The target is a protein from Actinomycetota, or possibly one domain of it, annotated as polyketide cyclase / dehydrase and lipid transport. Its site spans strands, loops and a helical face rich in positive charge.

Target sequence: MSTIQVADQTFVAAQPVRVGAAVAAPNRWRQWWPDLSLEVREDRAEQGIRWAVSGALTGTMEVWLEPALDGVILHYFLHAEPTGAFDSRKVLELNRIRRVAGKKMSFEIKGELEAGRKPGEPVG

Starting minibinder, 67 residues: QDEILEKIEKIIRSVDDERERAILILNVVEQYFFDTGDDNIEDYYDFDSRILEYYSDAIDFLDSKKQ

In silico complex, binder last:
Amino acid sequence: MSTIQVADQTFVAAQPVRVGAAVAAPNRWRQWWPDLSLEVREDRAEQGIRWAVSGALTGTMEVWLEPALDGVILHYFLHAEPTGAFDSRKVLELNRIRRVAGKKMSFEIKGELEAGRKPGEPVG
Amino acid sequence: QDEILEKIEKIIRSVDDERERAILILNVVEQYFFDTGDDNIEDYYDFDSRILEYYSDAIDFLDSKKQ
């Protein structure tokens, strides 16, 4: 059981390949996680991506894209330990900060890909 | 805010599949958040707590019922 445990889900009404490409763009990771260094462990394209995490945290991070309805469920997972000393009284706050960071990434992708839809595109 | 709660309650009454219900609830709440410009739903005290509870419950369901 890690000190940081995030599991979150967001619905994105977009094709899995588009969501996967957006999440796997390395130039965006520093914006979402400025204090983390990410090494790709597995790039699954339209199914997601897994990283090894170092920097402020040490552990693993994953996006898994589950096709559903007219889009995907973007599953975000982070299992990590703070690197070095941290105030154990703030564990809940540390987890909230990381969950918020992951949700911000998810919402940025959702807003970007859903706002770009043209009138008349099939989704129902 | 009452329109969003009404949509959620309609989904609960009319959609039999628990997974589909959870996904539809996610979508309804997330569209509402985009309409209001908010992106930190768990941090905003001014949202109706029932909406936030439905959203959190849908997330927890999808995390726990993964086949």

All structures and outcomes here are computed, and none has been tested experimentally. Each mutant is compared with the baseline, the best design so far. Changes are always in the binder.

## Position 63

What does lysine in place of Asp63 do, where a loop grazes the target's Ala7, Gln9 and Phe77? The mutant comes out behind in the prediction. It has no reliable pose, and such faint contacts do not explain why.

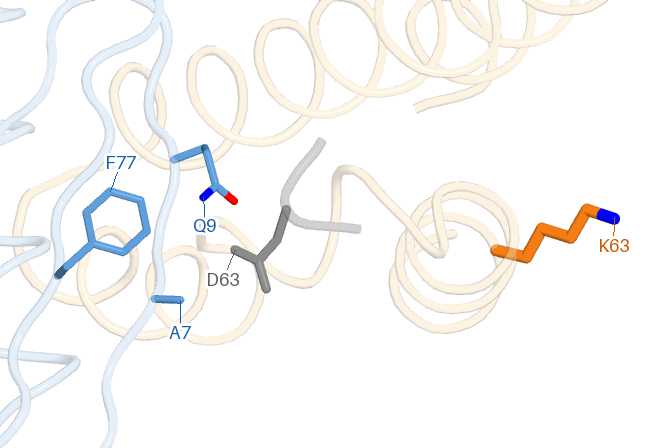
Lysine in place of Asp63, laid onto the baseline pose near target Ala7, Gln9 and Phe77, with the old side chain gray, the new orange and the target blue. These views use one predicted model apiece and draw its polar contacts as dashes; the description keeps to bonds found in a majority of the models.

## Position 30

What about tyrosine in place of Glu30? This second-helix glutamate lies against the target's Thr10 and Phe107, hydrogen-bonds to its Phe11 backbone and forms a salt bridge with its Lys110. The change is predicted to impair binding severely. No convincing pose emerges, probably because a neutral ring cannot reproduce the carboxylate's bonds.

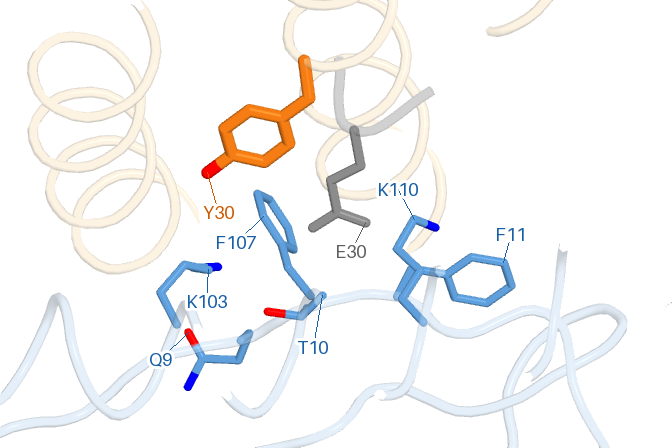
Tyrosine in place of Glu30, laid onto the baseline pose beside target Phe11, Phe107 and Lys110.

## Positions 27 and 34

How do aspartate in place of Asn27 and methionine in place of Phe34 fare together? On the second helix, Asn27 touches target Phe11, while Phe34 meets target Phe107, Lys110 and Gly111. The pair comes out ahead in the prediction and becomes the baseline.

Asp27 still touches Phe11 and, despite the target's like-charged Glu114 nearby, adds salt bridges to target Lys110 and Arg117 and a hydrogen bond to its Gly120 backbone. Met34 keeps Phe107 and Lys110. The charge pairing plausibly helps, but this mutant cannot separate the two changes.

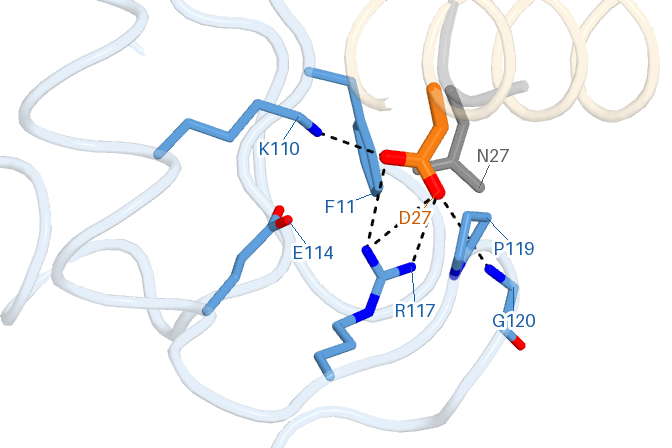
Aspartate in place of Asn27, with target Phe11, Lys110, Glu114, Arg117 and Gly120.

## Position 26

What follows from phenylalanine in place of Leu26, which rests against target Thr10? Predicted binding falls sharply. The ring still touches Thr10, so the contacts leave the loss unexplained, though its bulk may fit poorly.

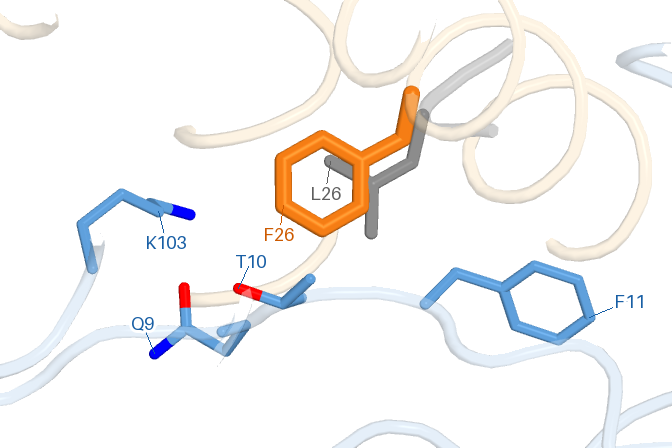
Phenylalanine in place of Leu26, near target Gln9, Thr10 and Phe11.

## Position 30 with alanine

What happens with alanine in place of Glu30, the partner of target Phe11 and Lys110? This mutant finishes far behind in the prediction. Alanine touches only target Phe107, the binder shifts, and its Tyr55 loses a hydrogen bond to target Lys103. Glutamate's polar bonds seem to hold the helix in position.

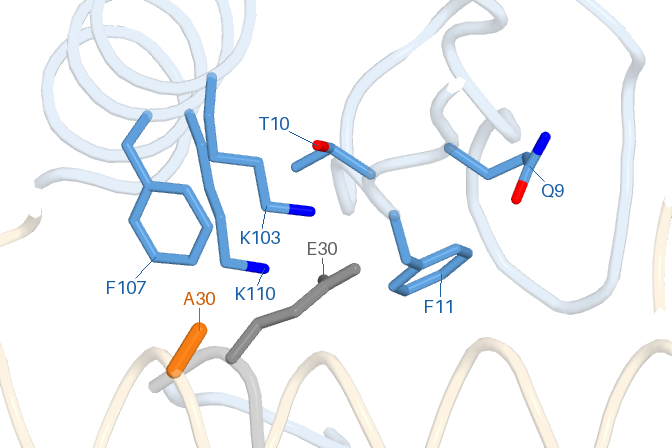
Alanine in place of Glu30, with target Phe11, Phe107 and Lys110.

## Position 27

How does asparagine in place of Asp27 compare, given the aspartate's salt bridges to target Lys110 and Arg117? The reversal is predicted to impair binding. Asparagine touches target Phe11 and hydrogen-bonds to Lys110, but both salt bridges go. Since Met34 stays, this isolates a benefit from Asp27, most likely its charge.

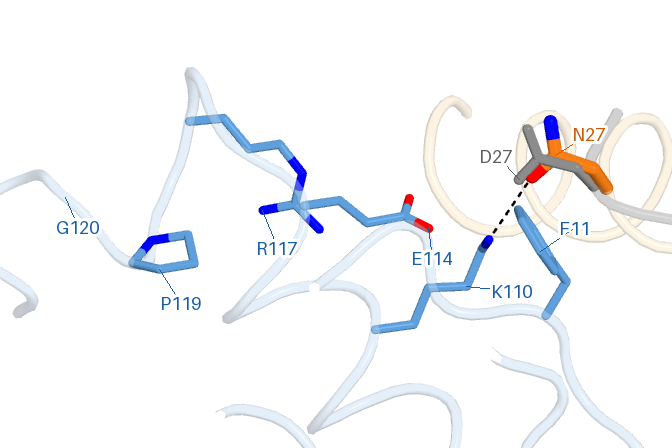
Asparagine in place of Asp27, near target Phe11, Lys110 and Arg117.

## Positions 24 and 26

What about phenylalanine in place of both Leu24 and Leu26, which touch target Leu69 and Thr10 respectively? The prediction puts this mutant far behind. Its placement is unreliable. Phe26 was costly alone and could account for that, leaving Phe24's effect unknown.

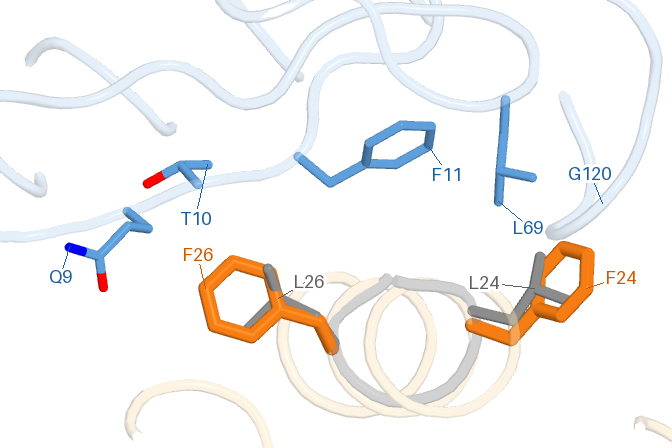
Phenylalanines in place of Leu24 and Leu26, with target Thr10, Phe11 and Leu69.

## Position 31

What does glutamate in place of Gln31 bring? The glutamine touches target Lys110 and Pro119 and hydrogen-bonds to target Glu114. The mutant comes out behind in the prediction. It gains salt bridges to target Lys110 and Arg117, but trades the hydrogen bond for a like charge beside Glu114. With the binder's Asp27 and Glu30 already nearby, another acid may add more repulsion than attraction.

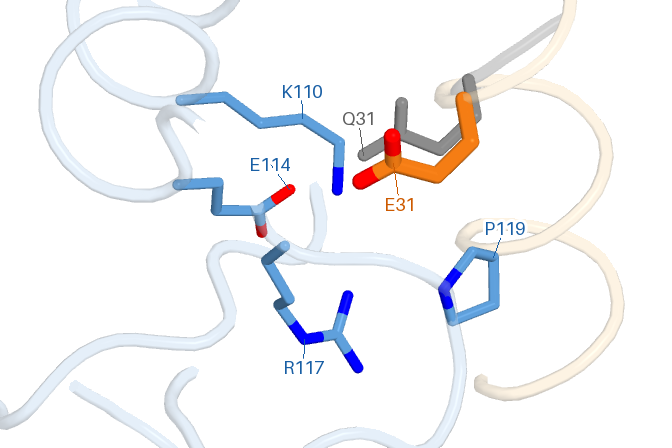
Glutamate in place of Gln31, among target Lys110, Glu114, Arg117 and Pro119.

## Positions 7 and 23

How does leucine in place of both Lys7 and Ile23 fare? Lys7, on the first helix, only brushes target Pro119, while Ile23 nestles among target Phe11, Leu69 and Ile73. A large loss of binding is predicted. No dependable pose is found; that hydrophobic patch may prefer isoleucine's branching, but neither change is tested alone.

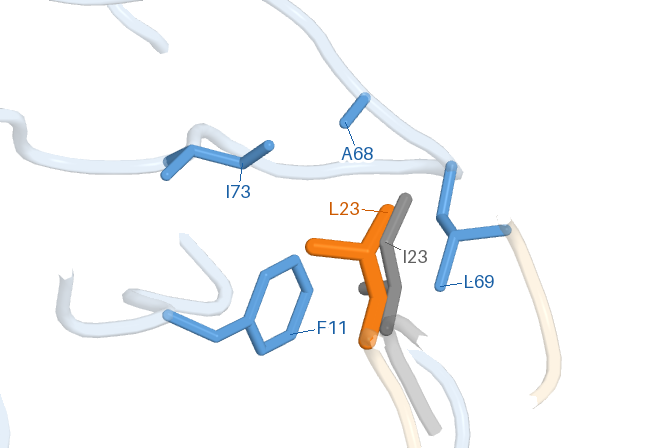
Leucine in place of Ile23, with target Phe11, Leu69 and Ile73.

## Positions 19 and 34

What comes of tyrosine in place of Arg19 and tryptophan in place of Met34? Arg19 forms a salt bridge with target Glu66, and Met34 lies against target Phe107 and Lys110. Together they are predicted to impair binding greatly. The model cannot place the binder confidently, perhaps through the lost charge, tryptophan's bulk or both.

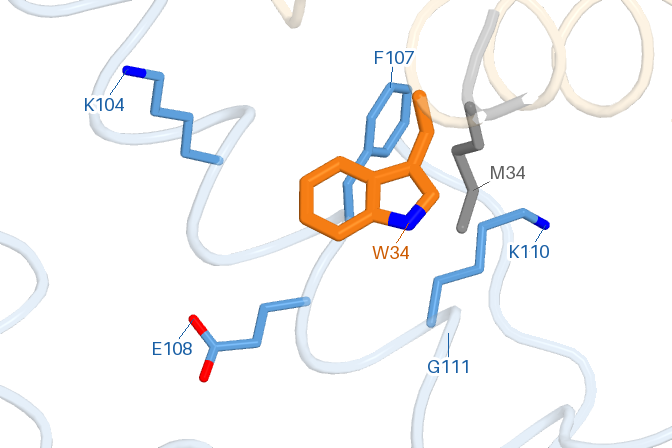
Tryptophan in place of Met34, near target Phe107, Lys110 and Gly111.

## Position 34

And tyrosine in place of Met34, the neighbor of target Phe107 and Lys110? The mutant falls behind in the prediction. Tyrosine loses both contacts and touches only target Gly111. The original phenylalanine reached all three, so the added hydroxyl may be the difficulty.

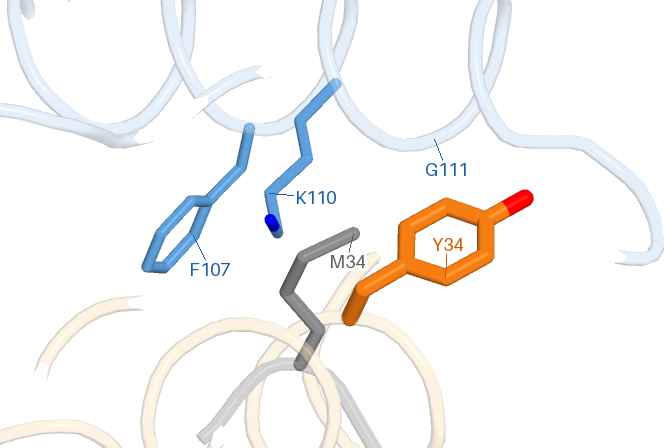
Tyrosine in place of Met34, beside target Phe107, Lys110 and Gly111.

## Positions 19 and 43

What do glutamine in place of Arg19 and glutamate in place of Asp43 do? Arg19 pairs with target Glu66, and Asp43, in a loop, skims target Arg96. The combination is predicted to impair binding. Gln19 hardly reaches Glu66, and Glu43 has no lasting contact. The missing salt bridge is a plausible cause, though it is not isolated.

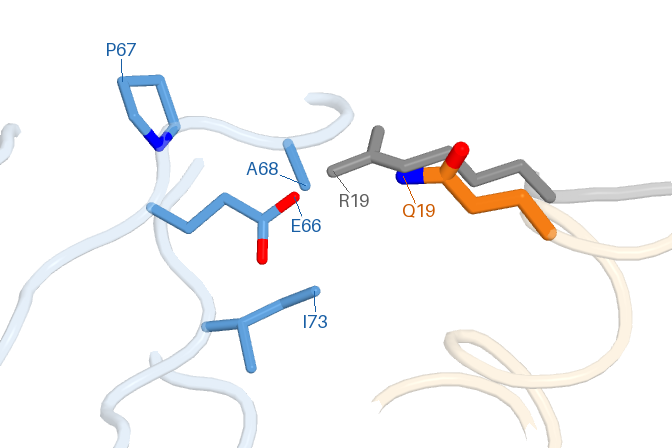
Glutamine in place of Arg19, near target Glu66 and Ile73.

## Position 30 with tyrosine

How does tyrosine in place of Glu30 fare on the present baseline, where glutamate still bonds to target Phe11 and Lys110? Again it lands far behind in the prediction. With no trustworthy pose, the binder's Asp27 apparently cannot compensate for the missing glutamate.

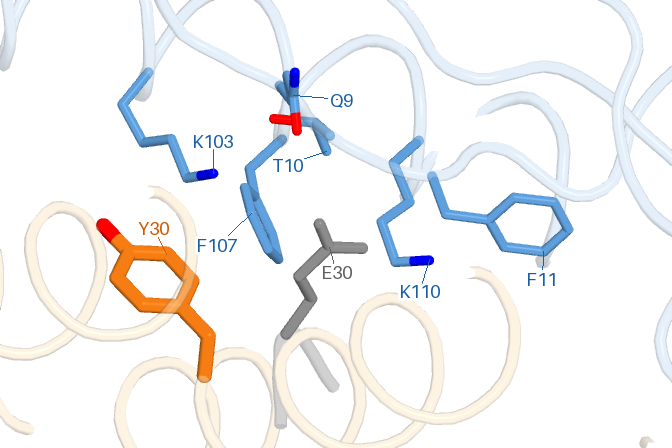
Tyrosine in place of Glu30, with target Phe11, Phe107 and Lys110.

## Position 22

What about arginine in place of Ala22, a second-helix residue without persistent target contact? The change is predicted to improve binding and joins the baseline. Arginine makes no lasting contact either. Elsewhere, binder Asn40 and Ile59 gain contact with target Val100 and Gln9 respectively, while binder Ile41 leaves target Lys104. Any benefit appears indirect.

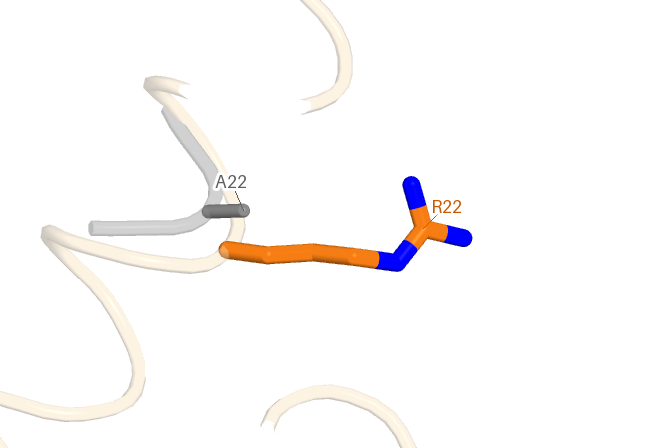
Arginine in place of Ala22, with no target residue close enough to draw.

## Position 30 with aspartate

What happens with aspartate in place of Glu30, which spans target Thr10, Phe11, Phe107 and Lys110? Predicted binding drops steeply. The pose shifts, and aspartate pairs with target Lys103, losing the Lys110 salt bridge and the Phe11 backbone bond. Being one carbon shorter, it probably cannot reach both, so length seems to matter alongside charge.

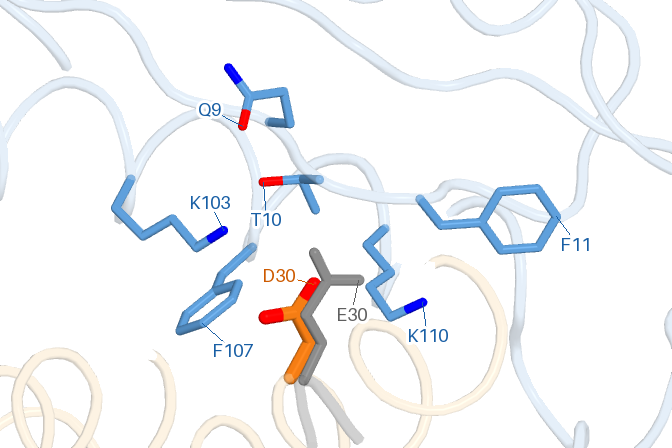
Aspartate in place of Glu30, with target Phe11, Lys103, Phe107 and Lys110.

## Position 28

What does alanine in place of Val28 do, where the second helix touches target Gly120? The mutant comes out ahead in the prediction and becomes the baseline. Alanine has no regular target contact, and binder Asn40 leaves target Val100, so contacts do not explain the gain. Alanine's stronger preference for helices might contribute.

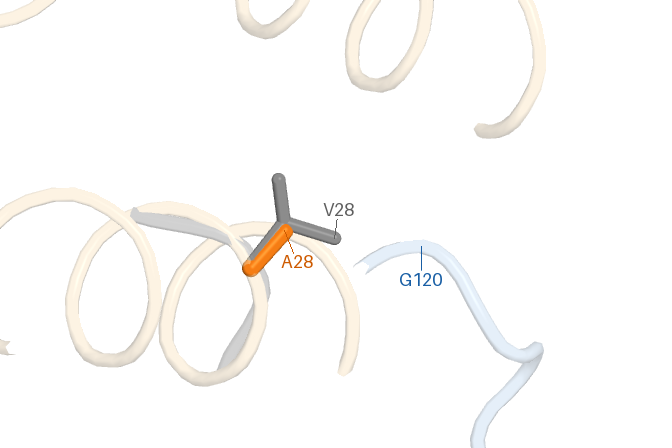
Alanine in place of Val28, near target Gly120.

## What the target wants

The best design carries Arg22, Asp27, Ala28 and Met34. It comes out far ahead of the start in the prediction, with a confidently modelled interface.

Final sequence: QDEILEKIEKIIRSVDDERERRILILDAVEQYFMDTGDDNIEDYYDFDSRILEYYSDAIDFLDSKKQ

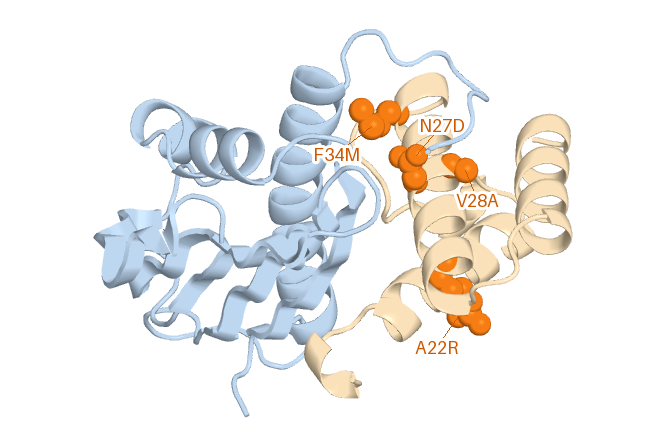
The final complex, with the target pale blue, the binder pale orange and side chains that differ from the start as orange spheres.

The predictions favor an interface carried by the binder's second helix. Position 30 needs glutamate's charge and reach to link the target's Phe11 backbone with its Lys110. Position 27 prefers aspartate, facing target Lys110 and Arg117, while position 31 prefers neutral glutamine to another acid.

Around this core, the favored design keeps leucine at 26 against target Thr10 and methionine at 34 against target Phe107. It also keeps Ile23 in the hydrophobic patch and Arg19 opposite target Glu66, though these were only changed in pairs. Arginine at 22 and alanine at 28 are favored without steady contacts of their own.

The predictions argue against replacing Glu30 and against phenylalanine at 26, tyrosine at 34 or lysine at 63. They favor charges that fit their whole neighborhood, since extra salt bridges alone do not guarantee a gain.